Binding a LolA lipoprotein carrier: a stepwise study of one minibinder

The target is the outer membrane lipoprotein carrier protein LolA from Cryomorphaceae; the sequence shown may be one domain of it.

Target sequence: MKYIQTILIAALIVITGSLHAQDAKAKAILDKVSNKTRQYSTITSDFTFTLEDKAADVKQTQEGTLKMKGKKYYIKLGDNNIYSDGETRWTYNEDMNEVYIDVADGGGDALNPSEIYTIWETGFKQYYEKEMTENGITYDVIKLIPTKPADKTFHTIRVYVNRANDELGKIEILGKQGDNYTYNVKSFKTDATYGNETFVFNNSAHPGVEEIDNR

Starting binder sequence: SGVGLALAFVFFVQEAFFSSPDLSDEDLDAVLERVRRLFGFFGIDDPDEKERILDMVRRHFRKRRERRQ

Predicted structure:
């Protein structure tokens, strides 16, 4: 009786330790990405977004550019330009020559590296899925499963980490309705010098712009 | 919240569905449905903010449709 209980307790401790080590591996990889990204003063990234929606028979890819400096950001995607200086957000559409002006929540609404890389740190179980090579790049693939799946519109996130440099290469978000989103990094640069003009909308450059001020 | 990231995805969804030369009320409904899913993605819970974003999408749709007429 005593020896069986001792063996069962020891086996449970060993199993728990092994699961913690595997979880620690996935977490360590994602933490390296987040910590490395937080060290940069500026980020410049060219990327693609792909939407594949089987129900609508849609597959579309668009190219974009992201520039970040602290709380400040600029995103270009097609005809759409989003600016934030950390206090104000401008959403400018080139085709319509319209700008929406909103209060950025004093940094709480800002796009920054920690917000991108912290989405998965809570509310997910993290699995090291596999190593894979694509176009000569070796990735560590980490699968994220929501701990409260009923509350989500997606069922899985995959994060692809470039092993050579601990940088984000790709994120796949697999929607419950078969709507799949892929963020794919085409280039990632740091150390660019950006003046504040990069992160604000300049009305003078856009004659006739229609302002929708929601402030 | 991640409203800035959500807006990038909203624009992506609009470009995916509003690029057709024959815009229909069904195209608008498809975008609005997908934008509502993005609110869940990014934890956007403020009803006024949701409605502002949806109104922006409706405005963009109307302007695109008027140009094709």
């Amino acid at each position: 009786m005593k020896y069986i209980q001792t063996i069962l307790i020891a086996a449970l401790i060993v199993i728990t330790g092994s699961l913690h080590a595997q979880d620690a591996k996935a977490k360590a990889i994602l933490d390296k990405v987040s910590n490395k990204t937080r060290q940069y003063s500026t980020i410049t990234s060219d990327f693609t977004f792909t939407l594949e929606d089987k129900a609508a028979d849609v597959k579309q890819t668009q190219e974009g550019t992201l520039k970040m400096k602290g709380k400040k950001y600029y995103i270009k995607l097609g005809d759409n330009n989003i600016y934030s200086d950390g206090e104000t957000r401008w959403t400018y559409n080139e085709d319509m020559n319209e700008v929406y002006i909103d209060v950025a929540d004093g940094g709480g609404d800002a796009l920054n590296p920690s917000e991108i890389y912290t989405i998965w740190e809570t509310g997910f179980k993290q699995y090291y899925e596999k190593e894979m090579t694509e176009n000569g790049i070796t990735y560590d693939v980490i699968k994220l499963i929501p701990t409260k799946p009923a509350d989500k519109t997606f069922h899985t996130i995959r994060v692809y980490v470039n092993r050579a440099n601990d940088e984000l290469g790709k994120i796949e978000i697999l929607g419950k309705q078969g709507d799949n989103y892929t963020y794919n990094v085409k280039s990632f640069k740091t150390d660019a010098t950006y003046g504040n003009e990069t992160f604000v909308f300049n009305n003078s450059a856009h004659p006739g712009v229609e302002e929708i001020d929601n402030r | 919240s991640g409203v800035g990231l959500a807006l990038a995805f909203v624009f992506f969804v609009q470009e995916a569905f509003f690029s057709s030369p024959d815009l229909s009320d069904e195209d608008l409904d498809a975008v609005l449905e997908r934008v509502r899913r993005l609110f869940g993605f990014f934890g956007i819970d403020d009803p006024d903010e949701k409605e502002r974003i949806l109104d922006m999408v409706r405005r963009h749709f109307r302007k695109r449709r008027e140009r094709r007429q």

Every structure and every binding effect described here was computed; none was measured.

1. The first step paired Gly4Ala in helix 1 with Phe41Met in helix 2. Compared with the starting design, the pair had the predicted binding advantage on the side of the start, by a plain margin. Binder Gly4 had made only slight contact with target Tyr73, Ile75 and Ile82, and Ala4 made no steady contact. Binder Phe41 had lain against target Phe154, Ile173 and Tyr181; Met41 kept all three and added a backbone hydrogen bond to Thr153. The pose moved, however, and binder Phe17 lost target Ala56. Loss of the aromatic ring at 41 may have mattered, but the two mutations were not separated. The start remained the working design.

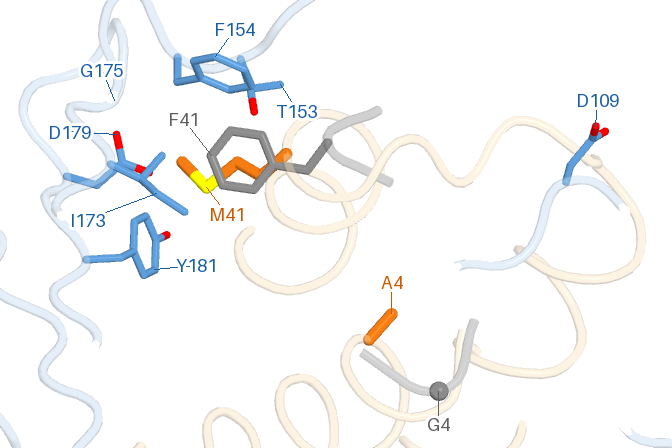
Gly4Ala and Phe41Met near target residues Thr153, Phe154, Ile173 and Tyr181, with the old side chains gray, the new ones orange and the target's residues blue. Each close-up shows one of several predicted models, with close polar atoms joined by dashes; the description keeps to bonds found in a majority of the models.

2. Glu15Arg in helix 1 and Arg67Glu in helix 3 came next, and the predicted direction of binding was plainly downward. Binder Glu15 had rested against target Gln62, whereas Arg15 formed a salt bridge with target Asp79. At the other end of the interface, binder Arg67 had held target Asp95 through a salt bridge and a hydrogen bond to its backbone; Glu67 held nothing steadily. The likely reason is charge, since a glutamate at 67 has the same sign as Asp95. Neighboring Arg64 picked up a salt bridge to Asp95, which did not rescue the pair. Neither mutation was kept.

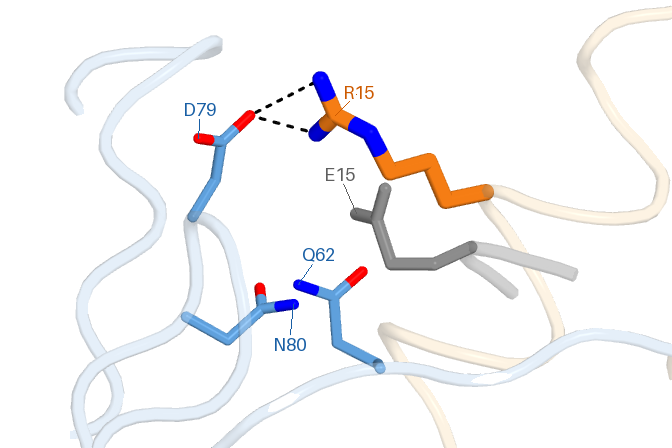
Glu15Arg, with target residues Gln62, Asp79 and Asn80.

3. Binding to the target was then examined for Glu15Leu in helix 1 together with Met56Ile in helix 3, and the predicted result was a plain loss relative to the working design. Leu15 exchanged the contact with target Gln62 for one with Leu51, and Ile56 stayed against target Tyr100 as Met56 had. The local contacts therefore do not account for the loss. The pose did shift: binder Leu5 left target Leu111, Leu7 left Arg89 and Phe9 left Phe49, while Val3, Ala6 and Phe9 found other partners. That rearrangement may be the cause. The starting design stood.

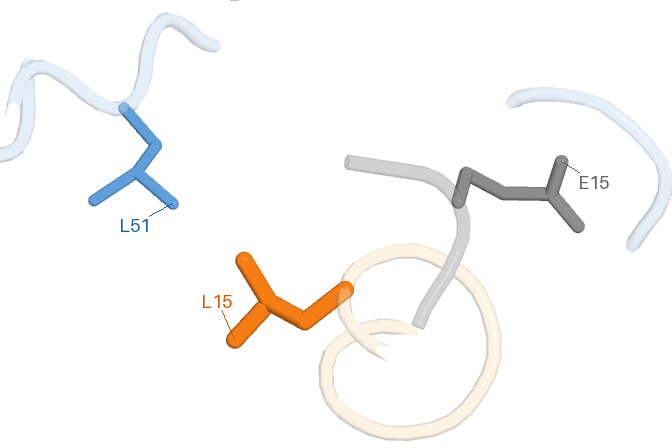
Glu15Leu beside target Leu51, with the old binder laid onto the new pose.

4. Two mutations in the middle of helix 1, Phe9Asn and Phe12Arg, were predicted to weaken binding to the target, and by a large amount. Binder Phe9 had sat against target Phe49 and Tyr181, and Phe12 had covered a broad patch of strand residues: Phe49, Thr50, Leu51, Gln60, Gln62 and Leu77. Asn9 touched only Thr91, and Arg12 made little more than passing contact with Asn80. The pose also shifted. A polar and a charged side chain probably suit this largely hydrophobic patch poorly, though the pair cannot show which did more harm. Both were dropped.

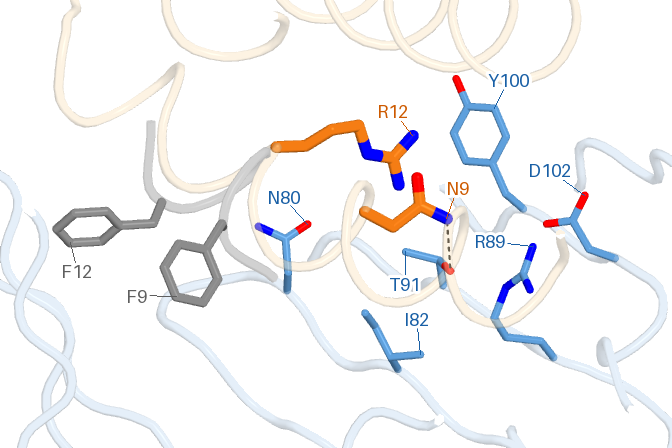
Phe9Asn and Phe12Arg near target residues Asn80, Ile82, Arg89 and Thr91, with the old binder laid onto the new pose.

5. Leu38Val, in helix 2, was made alone, and for this variant the predicted affinity held about steady. Binder Leu38 had touched target Tyr181; the shorter Val38 made no steady contact with the target. Elsewhere, binder Phe17 gained target Leu51. The lost contact was probably worth little, or was offset by the new one. With no clear gain, the mutation was not carried forward.

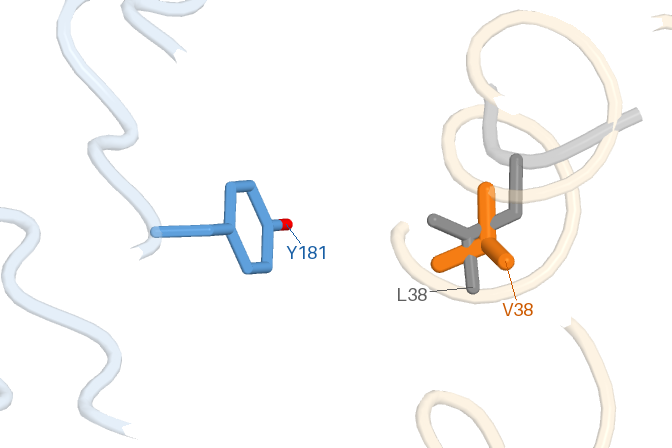
Leu38Val, with target Tyr181.

6. The next variant combined Glu15Ser in helix 1 with Arg59Val in helix 3. Set against the working design, it was predicted to be a much weaker binder of the target. In the working design, Glu15 touched target Gln62, and Arg59 formed salt bridges with target Glu98 and Glu210. The model of the variant was too uncertain for its contacts to be read. Valine has no charge with which to answer two glutamates, which is a plausible reason for the fall, but the share due to Ser15 is unknown. The working design was still the start.

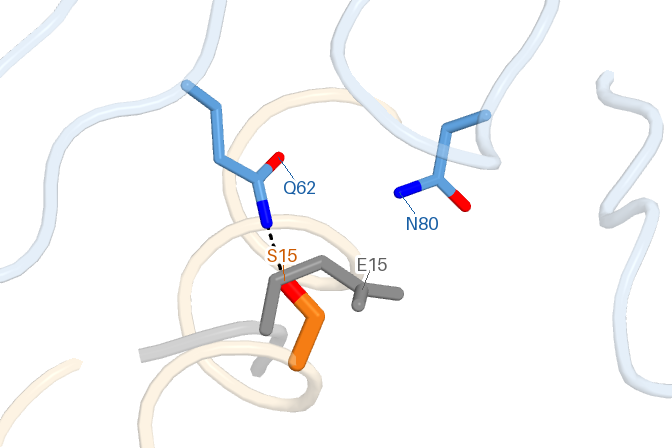
Glu15Ser, with target residues Gln62 and Asn80.

7. Leu5Pro and Phe17Leu, both in helix 1, were compared with the working design, and the predicted advantage lay heavily with the working design. Binder Leu5 had been set against target Leu111 and Ile116; Pro5 made only a light contact with Arg89. Binder Phe17 had covered target Ala56 and Val58, and Leu17 reached neither steadily. The pose shifted, and binder Leu7, Phe9 and Phe11 each lost a partner. Proline commonly disturbs helices, so it may have unsettled this one, but Phe17Leu was present too. Neither mutation was retained.

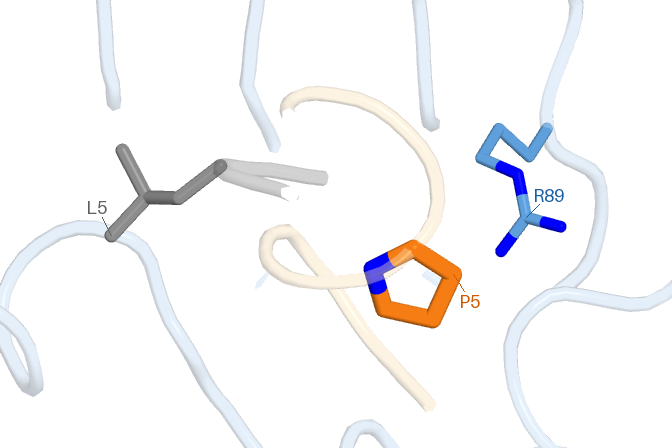
Leu5Pro beside target Arg89, with the old binder laid onto the new pose.

8. With Phe41Tyr in helix 2 and Lys63Met in helix 3, the predicted direction of binding was sharply downward. Binder Phe41 had been in contact with target Phe154, Ile173 and Tyr181, while Lys63 had lain along Met96 and formed salt bridges with Glu98 and Glu210. No reliable model of the new contacts emerged. Met63 cannot make those salt bridges, and this probably contributed; how much the added hydroxyl of Tyr41 cost is not known. The starting design was kept.

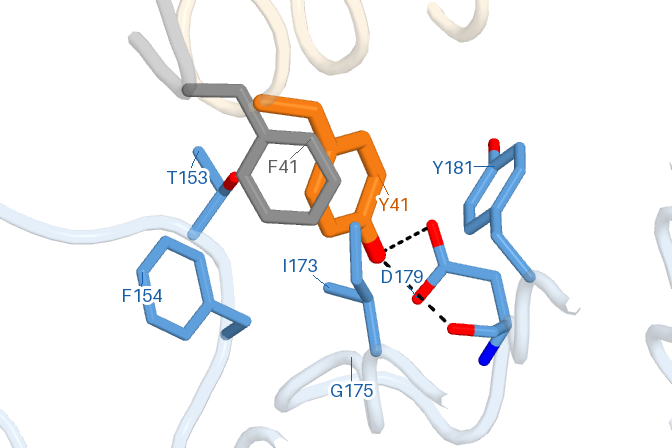
Phe41Tyr, with target residues Thr153, Phe154, Ile173 and Tyr181.

9. Binding was next examined for Phe9Tyr with Glu15Leu, both in helix 1, and the predicted result was a plain loss relative to the working design. Tyr9 gave up target Phe49 and Tyr181 and met Ile82 instead. Leu15 lost Gln62 and, unlike in step 3, found no steady partner. The pose shifted, with binder Leu5 leaving Leu111 and Phe11 leaving Asn80. The polar hydroxyl of Tyr9 may fit poorly where Phe9 had been, but the loss belongs to the pair. The start went on unchanged.

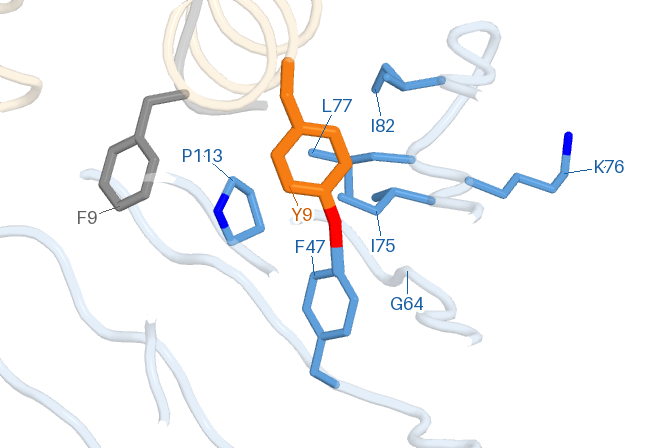
Phe9Tyr near target residues Phe47, Ile75, Leu77 and Ile82, with the old binder laid onto the new pose.

10. Phe9Trp in helix 1 and Ser19Gln in the loop after it were predicted to strengthen binding to the target, by a plain margin. Trp9 kept the target contacts of Phe9, Phe49 and Tyr181, and added Thr182. Residue 19 made no steady contact before or after. The larger aromatic surface of tryptophan is a reasonable explanation, though Ser19Gln was never tested apart from it. Binder Gly2 also gained a backbone-to-backbone hydrogen bond with target Gly108, and His60 one with Glu98. Both mutations were carried forward into a new working design.

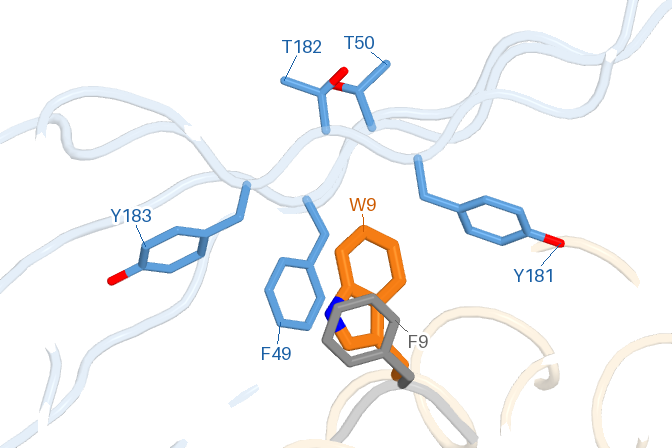
Phe9Trp, with target residues Phe49, Tyr181 and Thr182.

11. On that design, Met56Leu and Arg64Lys were made together in helix 3, and the predicted affinity declined steeply. Yet the local contacts looked sound: Leu56 stayed on target Tyr100, and Lys64 stayed on Met96 while gaining a salt bridge with Asp95. The losses were at the other end, where binder Gly2 lost its hydrogen bond to Gly108 and Ala8 its contact with Phe49. These contacts do not adequately explain so large a drop. The Trp9 and Gln19 design remained in place.

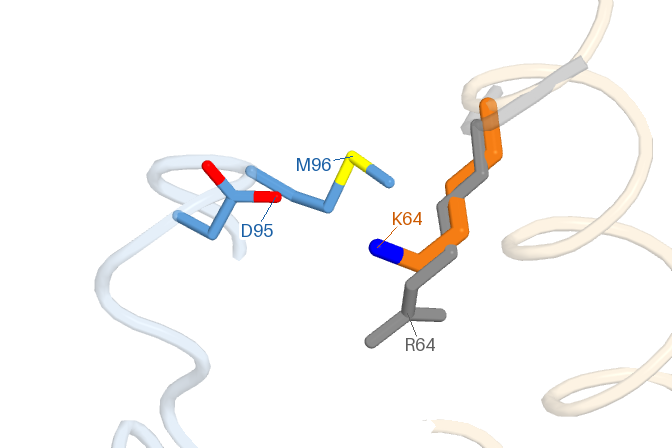
Arg64Lys, with target residues Asp95 and Met96.

12. Ala8Leu, in helix 1, was tested alone. Set against the working design, this variant was predicted to be a plainly weaker binder of the target. Ala8 had touched only target Phe49; Leu8 touched Phe47, Phe49, Ile75 and Leu77. More hydrophobic contact thus came with a worse prediction. Binder Gly2 lost its hydrogen bond to target Gly108, and the bulkier side chain may have been hard to accommodate in this setting. Ala8 was kept.

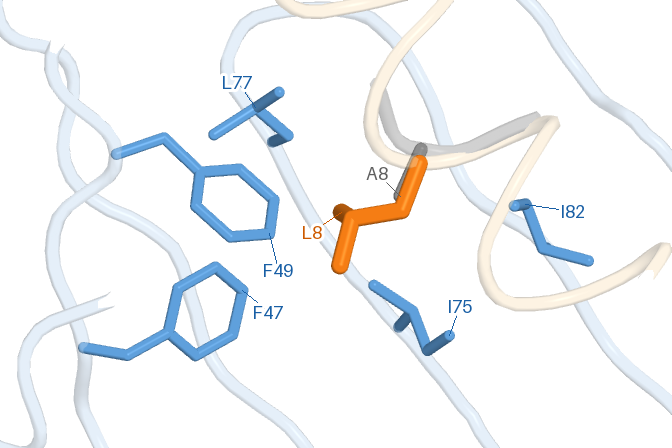
Ala8Leu, with target residues Phe47, Phe49, Ile75 and Leu77.

13. Trp9Leu in helix 1 and Lys63Leu in helix 3 were compared with the working design, and the predicted advantage was strongly to the working design. Leu9 kept target Phe49 but lost Tyr181 and Thr182. Leu63 kept Met96 but lost the salt bridges with Glu98 and Glu210. The pose shifted as well. The variant gave up both aromatic surface and positive charge, and either loss could plausibly have hurt; the step does not divide the blame. Trp9 and Lys63 stayed.

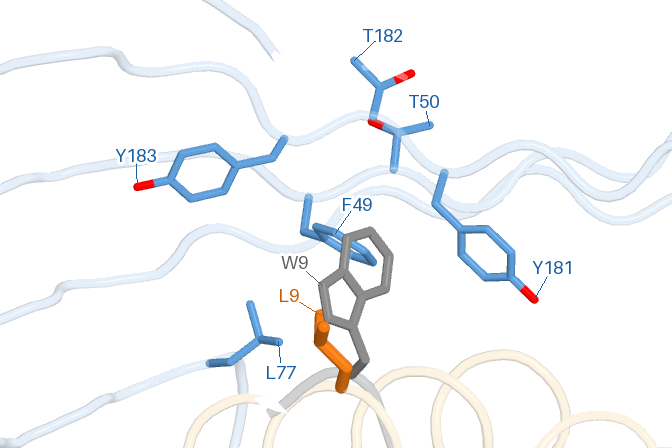
Trp9Leu, with target residues Phe49, Leu77, Tyr181 and Thr182.

14. Ala8Leu was then combined with Arg67Gln in helix 3, and the predicted direction of binding was steeply downward. Leu8 made the same four target contacts as in step 12. Gln67, however, had only faint contact with target Asp95 and Met96, where Arg67 had formed a salt bridge with Asp95. Since Ala8Leu alone had brought a smaller fall from the same working design, the extra loss probably reflects the missing charge at 67. The working design did not change.

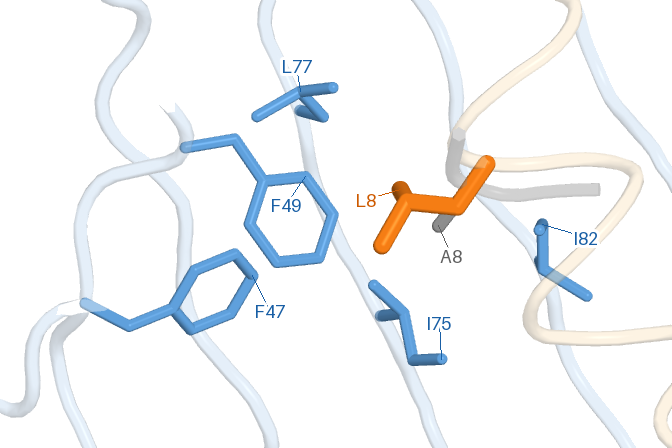
Ala8Leu in the variant that also carries Arg67Gln, with target residues Phe47, Phe49, Ile75 and Leu77.

15. Binding to the target was examined for Phe12Ile alone, in helix 1, and the predicted result was a plain gain over the working design. Phe12 had touched target Phe49, Thr50, Leu51, Gln60, Thr61 and Gln62. Ile12 kept Phe49, Gln60 and Gln62 and added Leu77, while binder Glu15 gained Gln60. The count of partners does not explain the gain; a smaller side chain that is still hydrophobic may simply fit better here. Ile12 joined Trp9 and Gln19 in the working design.

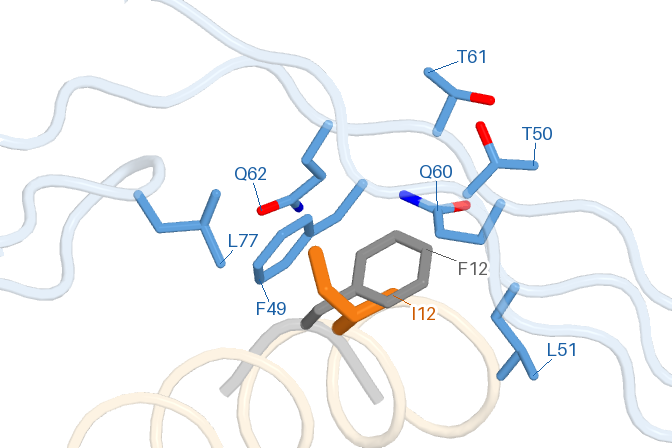
Phe12Ile, with target residues Phe49, Leu51, Gln60, Gln62 and Leu77.

16. Phe17Tyr, near the end of helix 1, was predicted to leave binding to the target about as it was. Phe17 had covered target Ala56 and Val58. Tyr17 kept Val58, gave up Ala56, and gained Leu51 and a hydrogen bond to Asp53. The added polar contact may have been balanced by the contact lost. Phe17 was retained.

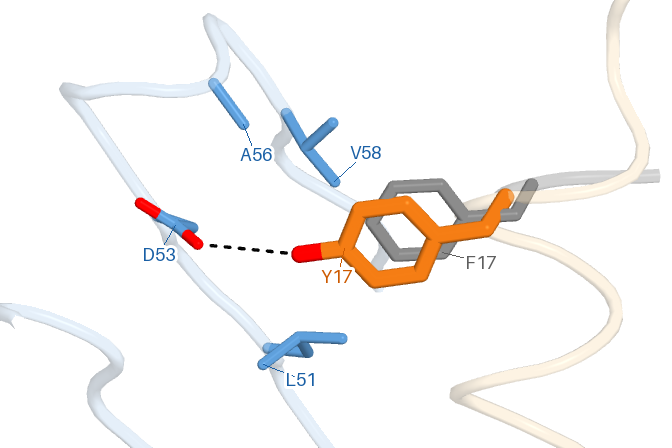
Phe17Tyr, with target residues Leu51, Asp53, Ala56 and Val58.

17. For the variant with Gly4Ala and Ala8Leu, both in helix 1, the predicted affinity improved plainly. Ala4 now settled against target Tyr73 and Leu111, where Gly4 had made only slight contact. Leu8 reached Phe49, Ile75 and Leu77, against Phe49 alone for Ala8. Nearby, binder Trp9 gained Ile173 but lost Thr182, and Ile12 gained Leu51 and Tyr181. Added hydrophobic surface is the likely reason. Leu8 had failed in steps 12 and 14, but there residue 4 was glycine and residue 12 phenylalanine, so its benefit appears to depend on its neighbors. Both mutations were carried forward.

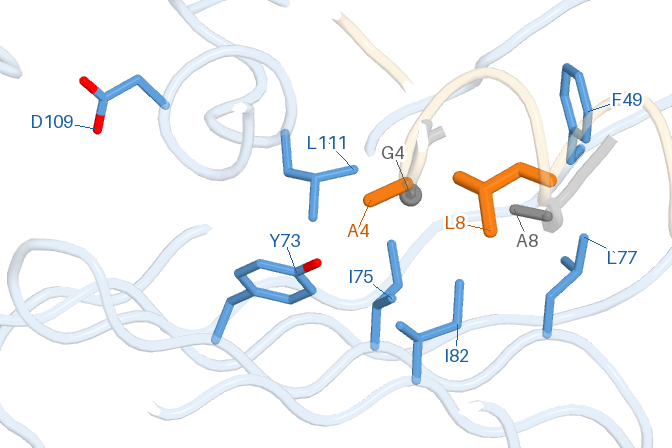
Gly4Ala and Ala8Leu, with target residues Phe49, Tyr73, Ile75, Leu77 and Leu111.

18. Glu15Ser in helix 1 was joined with Phe42Leu in helix 2. Set against the working design, the variant was predicted to be a far weaker binder of the target. Ser15 made a hydrogen bond to target Gln60 but lost the contact with Gln62. Binder Phe42 had lain against target Trp120, and Leu42 made no steady contact. The pose shifted, costing binder Val3 its contacts with Asp105 and Leu8 its contact with Phe49. Losing an aromatic partner for Trp120 may be part of the reason, but the pair was not separated. The working design was left as it stood.

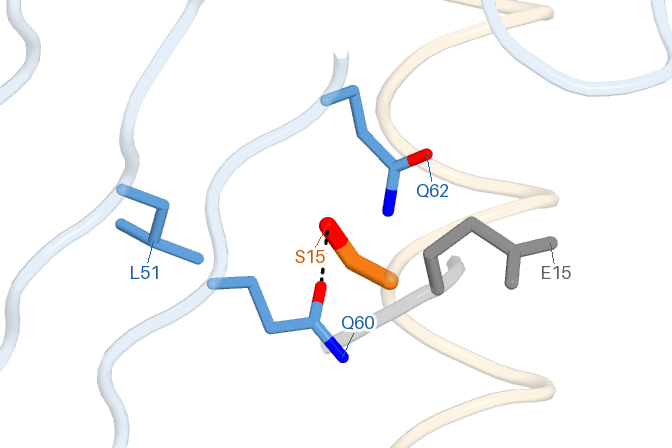
Glu15Ser, with target residues Leu51, Gln60 and Gln62.

The best design overall was therefore the one reached in step 17, with Gly4Ala, Ala8Leu, Phe9Trp, Phe12Ile and Ser19Gln. It was predicted to bind far better than the start.

Final binder sequence: SGVALALLWVFIVQEAFFQSPDLSDEDLDAVLERVRRLFGFFGIDDPDEKERILDMVRRHFRKRRERRQ

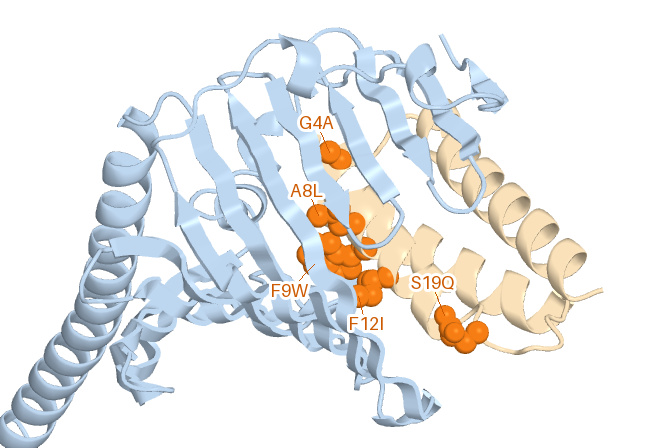
The whole final complex, with the target pale blue, the binder pale orange and the side chains that differ from the start shown as orange spheres.

What this target wants from a binder

The predictions favor a binder with two different faces. Helix 1 supplies the hydrophobic one, set against target strand residues such as Phe49, Leu51, Ile75 and Leu77. Position 9 favors a large aromatic, with tryptophan the best seen; asparagine, tyrosine and leucine all came with losses, though always beside a second mutation. Position 12 favors isoleucine over phenylalanine, the clearest single result, and arginine there is best avoided. Leucine at 8 is favored only in context: it helped alongside Ala4 and Ile12, and not before. Proline at 5 is a poor prospect. Position 17 tolerates phenylalanine or tyrosine.

In helix 2, phenylalanines at 41 and 42 are the safer choice, next to target Phe154, Ile173 and Trp120, while position 38 is forgiving. Helix 3 supplies the charged face. Arginine at 59 and lysine at 63 answer target Glu98 and Glu210, and arginine at 67 answers Asp95. Every variant that removed one of these charges was predicted to be worse, and the case is strongest at 67. Glutamate at 15, methionine at 56 and arginine at 64 are also best left alone, although none was tested singly.

What to avoid, then, is polarity or charge in the middle of helix 1, and neutral or acidic side chains where helix 3 meets the target's acids. A further caution is that added contacts alone did not guarantee a better prediction.